# Binder variants against a Methylocystis histidine kinase

The target is the PAS/PAC sensor hybrid histidine kinase from Methylocystis.

Target sequence: MRAPTSPADAVQLNKFSVSTPSARRVLVIDDDRDVADSLAMLLEVLGCDVRTAYSGAVGVSLVSAFQPRIVFLDLGMPEMNGYEAARRIRNEPAGRRAQLIALTGWGQDLDKKRTREAGFDRHLVKPADIDILEEILAACGEDSQQV

Starting binder: PEKAVAQIRKRAKNEETAAALLDFVDKYKDRLQRMAADKHGISDDDFEDILEESARKMLEENADEDDLIRLRAFLGQQVLRTTREFARRQAAAQ

Modelled complex:
């Protein structure tokens, strides 16, 4: 498949594409690249502007630069676990404004008190079903609806 | 999607499981196919093969799973995994 690459096509798309710059910025933080990339692709299918980080440290650093509206964050990362990453994210202005969603594996117990104390707003079990992901996105307050 | 539908009907544990997975295919195949084409240059015919392989592999690996939401999530993840694997093989053959 060929993307529109002609300068005229790009100029036309830019004029109308700029009028729809409402794609929600979403950051996915998970050390398992397969999981992170799969979730990112699902979010792109759902219309999000997505970036991935494969470690807590990289993810935390991206919050200020990318200013995500939603952060999906794996709890069980080996070096900087998700609870520590969440606390660091919440110490930054952009991170205080973001919806922070904990990622857990199937069959893993969620410590609801610990996740809320670390600053998580919600949780999602991996791998994500697309219908459930749409429900989470809708519940997080979609800003793209003005156009 | 006849090949993927055939795999689902052949391998699904029961009618309820088959219906849930066929619903996934009905709802999301076209969007996933467009994403595969846009992101990786994967042809429609190759995506049909990806979807078939994904359904077969997911159902072989999860034959005893009863949770329909989990099975749908596993199928989605397998489609995306297989798509990325296909894209890597395609790039390496270049």
């Amino acid at each position: 498949m060929r993307a529109p690459t002609s300068p005229a096509d790009a100029v036309q798309l830019n004029k109308f594409s700029v009028s729809t710059p409402s794609a929600r910025r979403v950051l996915v933080i998970d050390d398992d690249r397969d999981v992170a990339d799969s979730l990112a692709m699902l979010l792109e299918v759902l219309g999000c502007d997505v970036r991935t980080a494969y470690s807590g440290a990289v993810g935390v650093s991206l919050v200020s630069a990318f200013q995500p509206r939603i952060v999906f964050l794996d709890l069980g990362m080996p070096e900087m676990n998700g609870y520590e990453a969440a606390r660091r994210i919440r110490n930054e202005p952009a991170g205080r404004r973001a919806q922070l969603i904990a990622l857990t594996g199937w069959g893993q117990d969620l410590d609801k008190k610990r996740t809320r104390e670390a600053g998580f707003d919600r949780h999602l079990v991996k791998p994500a079903d697309i219908d459930i992901l749409e429900e989470i996105l809708a519940a997080c307050g979609e800003d793209s609806q003005q156009v | 999607p006849e090949k993927a539908v055939a795999q689902i009907r052949k391998r699904a544990k029961n009618e309820e499981t088959a219906a849930a997975l066929l619903d996934f295919v009905d709802k999301y195949k076209d969007r996933l196919q467009r994403m595969a084409a846009d992101k990786h240059g994967i042809s429609d015919d190759d995506f049909e093969d990806i979807l078939e392989e994904s359904a077969r592999k997911m159902l072989e690996e999860n034959a005893d799973e009863d949770d329909l939401i989990r099975l749908r999530a596993f199928l989605g993840q397998q489609v995306l995994r297989t798509t990325r694997e296909f894209a890597r093989r395609q790039a390496a053959a270049q």

All structures here are models, and the effects on binding are estimates that no experiment has tested.

## 1. L32W and Q77W

Q: Where does the L32W/Q77W variant land relative to the template, meaning the best design so far, here the starting binder?

A: Far below it, by prediction. In the template, binder L32 on helix 2 grazes target V45, and binder Q77 on helix 4 rests against target P127. The variant cannot be placed reliably on the target. Bulky tryptophans may crowd the interface, but neither edit can be blamed alone.

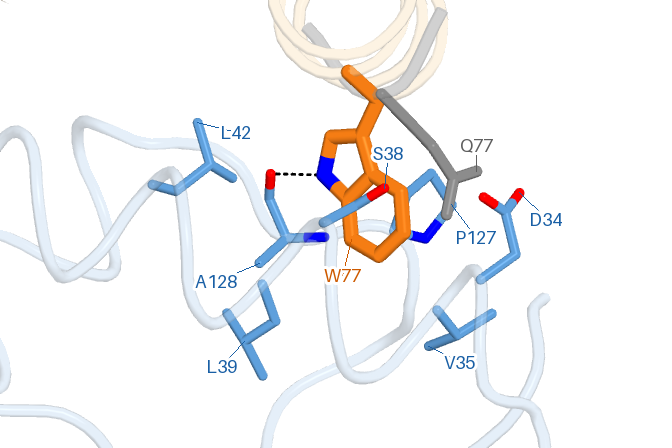
Q77W near target S38, L42 and P127, with the old side chain gray, the new one orange and target residues blue. Here and below, any dashes link polar atoms that lie close in one sampled model; the text goes by what most predictions agree on, which may be fewer bonds.

## 2. H40L and R70N

Q: After H40L and R70N, how well does this binder bind?

A: Probably about as well as before, the model suggests. Leucine at binder position 40 only brushes target M41, as histidine does, and asparagine at 70 keeps arginine's packing against target W106. That contact seems not to need a positive charge. The template stays.

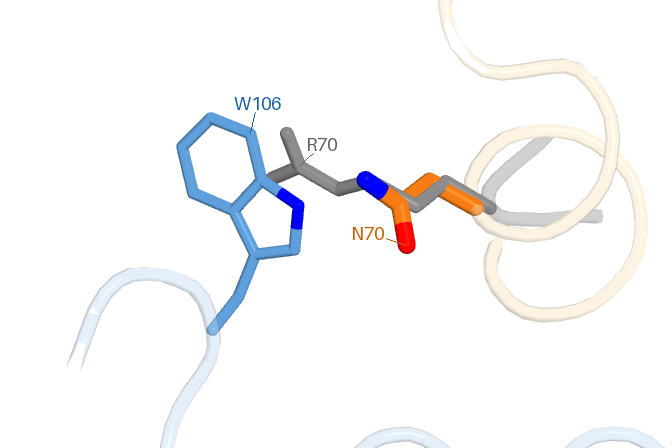
R70N beside target W106.

## 3. L32Q and H40R

Q: Up, down, or flat: predicted binding after L32Q and H40R?

A: Sharply down. Binder L32 and H40 lie just within reach of target V45 and M41, respectively, and the variant has no dependable bound structure. Glutamine and arginine may be too polar for this hydrophobic patch, though their effects cannot be separated.

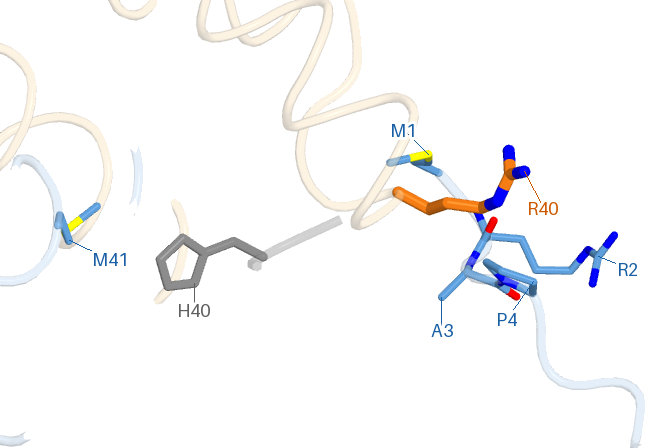
H40R laid onto the template's pose, near target M41 and M1 through P4.

## 4. A73R

Q: Where does the A73R variant land relative to the template?

A: Far below it in predicted binding. Binder A73, on helix 4, fits against P127 and D129 in a target loop. Arginine could in principle pair with that aspartate, yet no credible complex emerges. The likely reason is too little room for a long side chain.

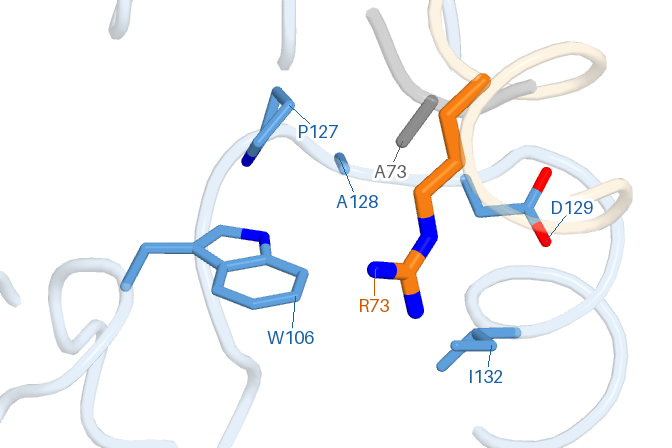
A73R with target W106, P127, A128, D129 and I132.

## 5. L32P and R70W

Q: After L32P and R70W, how well is this binder expected to bind?

A: Much less well than before. Binder L32 skims target V45 and binder R70 leans on target W106, but the variant's placement is too uncertain to assign new contacts. Proline lacks the backbone NH that helices use for hydrogen bonding and may disrupt helix 2, although the tryptophan could also contribute.

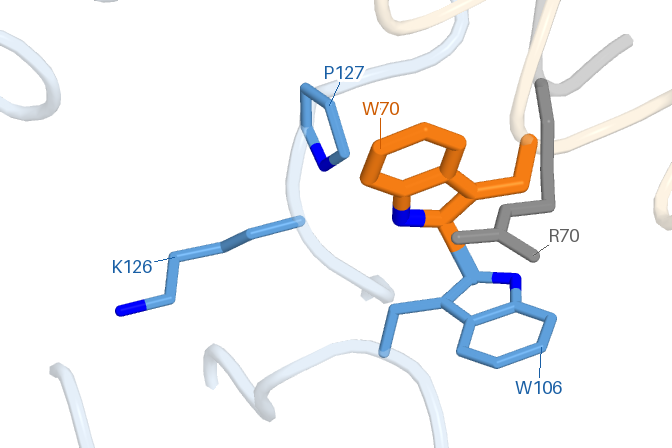
R70W with target W106, K126 and P127.

## 6. A73G

Q: Up, down, or flat: predicted binding after A73G?

A: Up. Alanine's packing against target P127 and D129 gives way to faint contact with P127, A128 and D129. Meanwhile, binder D67 gains packing against target W106, and binder R72 against target D129. Removing the methyl group may let helix 4 settle against the loop, which fits arginine's poor showing here. A73G enters the template.

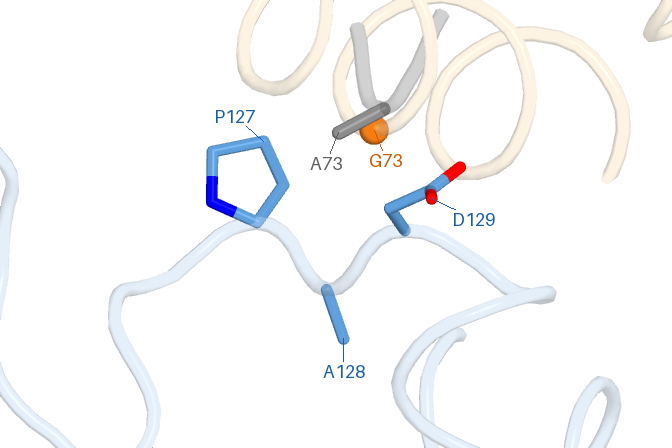
A73G facing target P127, A128 and D129.

## 7. L80E

Q: Where does the L80E variant land relative to the template?

A: Above it, in the model. Binder L80, on helix 4, lies against target S38, M41 and L42. Glutamate meets D37, S38 and M41 instead, and hydrogen-bonds to S38. Binder L32 now packs against target M41 and V45, and binder Q77 against S38.

These gains apparently outweigh the costs: E80 sits near the like charge of target D37, binder R31 loses a salt bridge to target E134, and binder R84 loses its hydrogen bond to S38 and its packing with M41. L80E is carried forward.

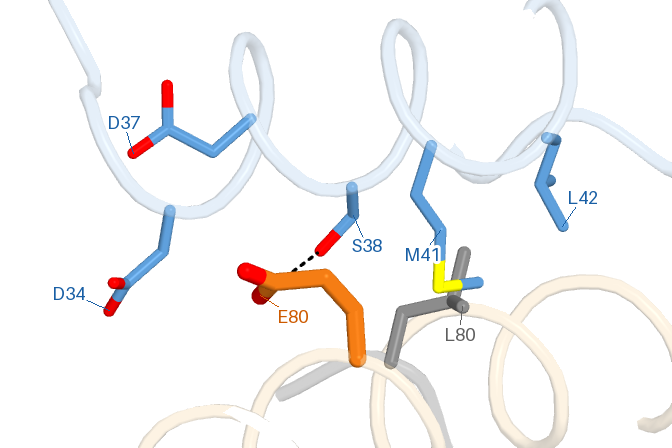
L80E among target D34, D37, S38, M41 and L42.

## 8. R31W

Q: After R31W, how well does this binder bind?

A: Far less well than before, according to the prediction. Binder R31, on helix 2, rests on target V45, whereas tryptophan leaves the binding arrangement unresolved. Its broad, rigid ring may not fit where a flexible arginine does.

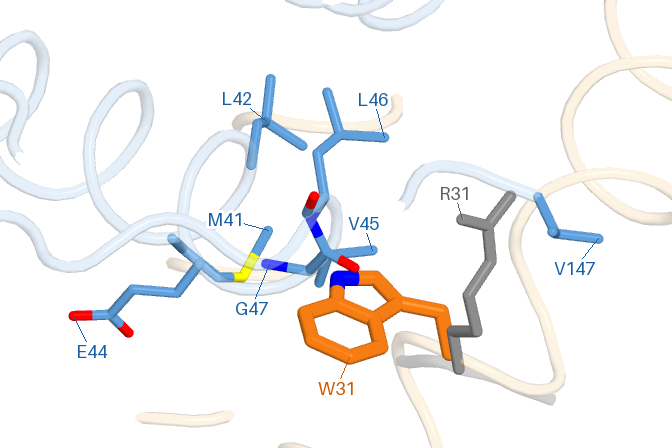
R31W laid onto the template's pose, near target E44, V45, L46 and G47.

## 9. G76Y

Q: Up, down, or flat: modeled binding after G76Y?

A: Far down. Binder G76, on helix 4, hardly reaches target M41 and L42. Tyrosine packs against both, plus S38, and hydrogen-bonds to the backbone of target A128. Binder R72 loses its packing with target D129, while binder D23 no longer sits near the like-charged target D131. These contacts do not explain so large a drop, though the ring may hinder close seating of the helix.

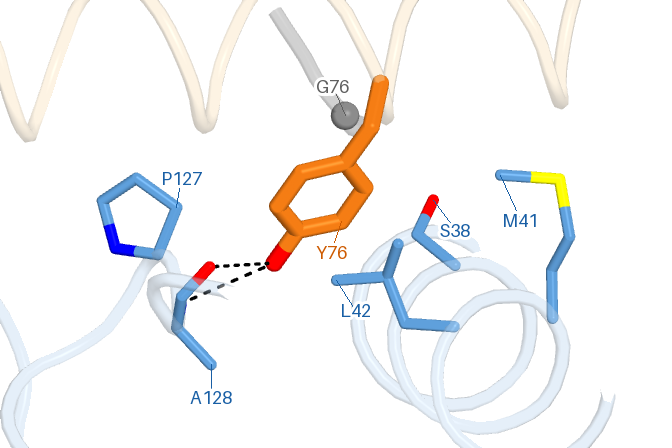
G76Y among target S38, M41, L42, P127 and A128.

## 10. R72K

Q: Where does the R72K variant land relative to the template?

A: On par, as computed. At this helix 4 position, lysine reproduces arginine's packing with target D129 and its salt bridges to D129 and D131, so either long, positive side chain seems to serve. Binder R31 regains its salt bridge to target E134 without evident benefit. The template keeps R72.

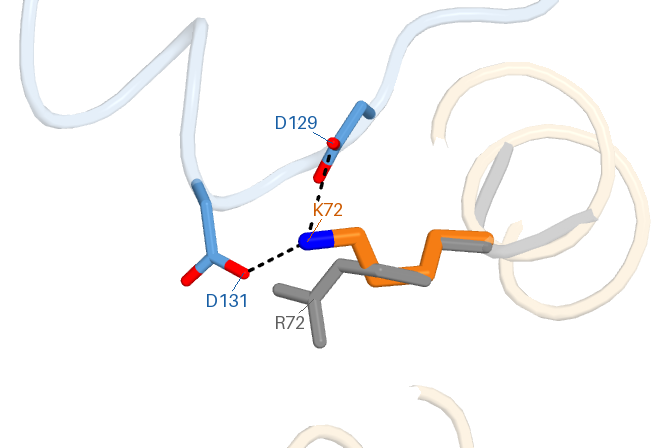
R72K beside target D129 and D131, with the old binder laid onto the new pose.

## 11. F74S

Q: After F74S, how well is this binder predicted to bind?

A: About as well as before. The ring of binder F74, on helix 4, sits against target P127, which serine scarcely reaches. The aromatic contact therefore appears to contribute little. The template is unchanged.

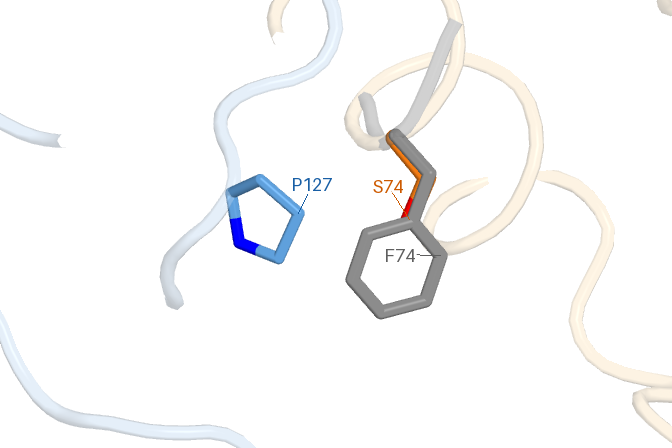
F74S beside target P127.

## 12. Y28T and E80H

Q: Up, down, or flat: predicted binding after Y28T and E80H?

A: Up. On binder helix 2, threonine keeps tyrosine's packing with target I130 but gives up hydrogen bonds to D131 and E134. Histidine at binder position 80 still meets target D37, S38 and M41, shedding both the hydrogen bond to S38 and the negative charge beside D37.

Binder F24 gains packing with target L42, binder R81 does so with target D34, and binder R31 hydrogen-bonds to the backbone of target V45. Relief of charge repulsion is a plausible cause, but neither edit is tested alone. Both join the template.

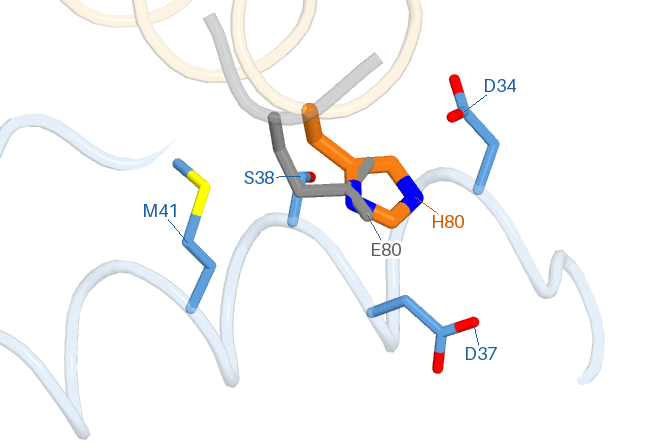
E80H with target D34, D37, S38 and M41.

## 13. R31V

Q: Where does the R31V variant land relative to the template?

A: Level with it, by prediction. Valine preserves the packing against target V45 and loses arginine's hydrogen bond to its backbone. Together with R31W, this suggests that fitting against V45 matters more here than charge or hydrogen bonding. R31 stays in the template.

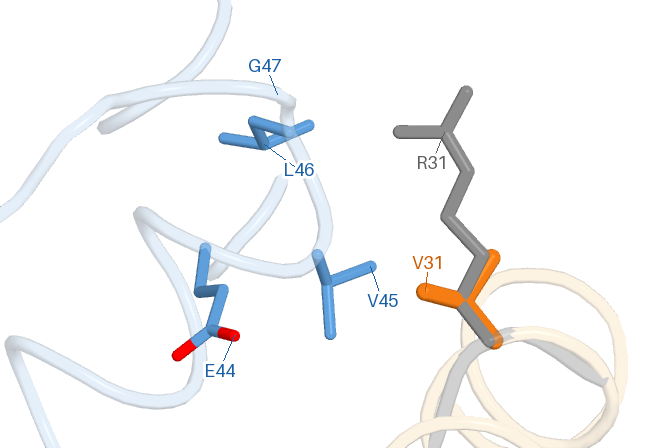
R31V near target E44, V45, L46 and G47.

## 14. R72V

Q: After R72V, how well does this binder bind?

A: Probably much less well, judging by the model. Binder R72 forms salt bridges with target D129 and D131, and valine yields no trustworthy complex. Since lysine is tolerated, the likely problem is that valine has neither the charge nor the reach to engage these aspartates.

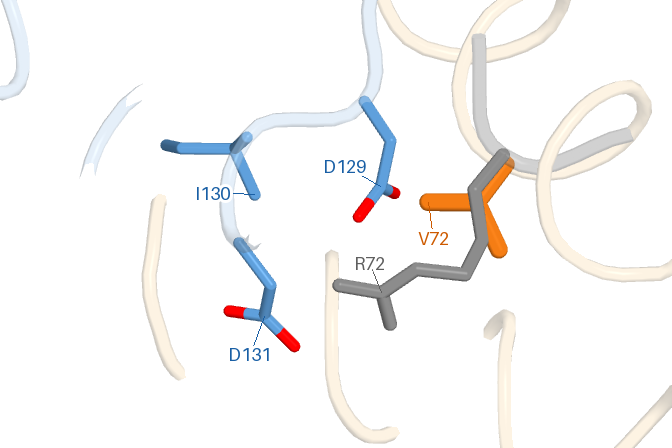
R72V laid onto the template's pose, beside target D129, I130 and D131.

## 15. M35F and R72Y

Q: Up, down, or flat: computed binding after M35F and R72Y?

A: Steeply down. Binder M35, on helix 2, spans target M41, E44 and V45, whereas phenylalanine meets only V45. Tyrosine at binder position 72 trades the salt bridges to target D129 and D131 for packing with P127.

The binder also shifts. Its K27 pairs with target D129 and its R31 meets target I130, while its F24 leaves target L42 and I130. Losing the charge at 72 would fit the R72V result, but M35F may share the blame.

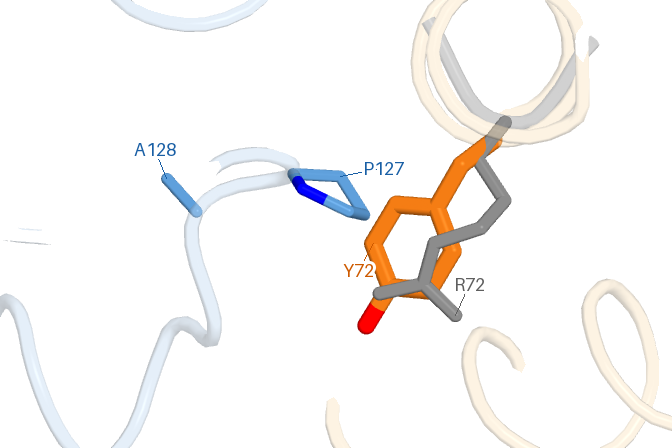
R72Y near target P127 and A128, with the old binder laid onto the new pose.

## What this target wants from a binder

The best design is variant 12, which carries Y28T, A73G and L80H relative to the start. Its predicted binding is far better than the starting binder's, and its interface is modeled with confidence.

Final binder: PEKAVAQIRKRAKNEETAAALLDFVDKTKDRLQRMAADKHGISDDDFEDILEESARKMLEENADEDDLIRLRGFLGQQVHRTTREFARRQAAAQ

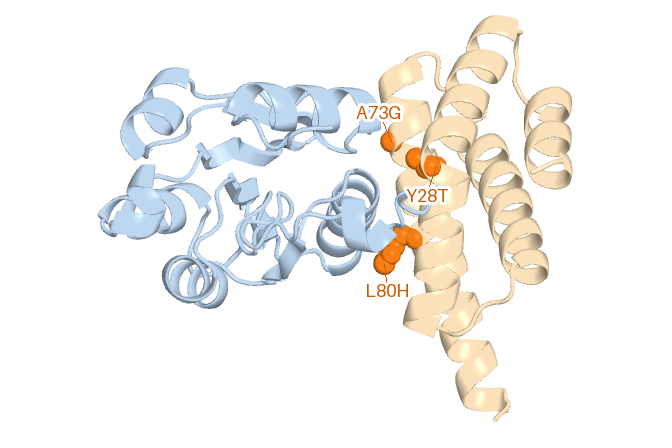
The whole final complex, with the target pale blue, the binder pale orange and side chains that differ from the start as orange spheres.

On binder helix 4, the predictions favor arginine or lysine at 72, facing target D129 and D131, and glycine at 73 and 76. At 80, facing target D37, S38 and M41, they favor a polar side chain that still packs, with histidine doing best in the company of T28. Binder R81 and R84 form salt bridges with target D34, though neither is varied.

On helix 2, the favored design covers the target's hydrophobic M41, L42, V45 and I130 with binder F24, T28, R31, L32 and M35. Salt bridges flank this patch, from binder K27 to target D131 and from binder K39 to target E44.

The models tolerate R31V, F74S and the H40L/R70N pair. They argue against tryptophan at 31, large side chains at 73 or 76, and loss of the positive charge at 72. Keeping L32, M35 and Q77 is prudent, although the evidence for each comes only from paired edits.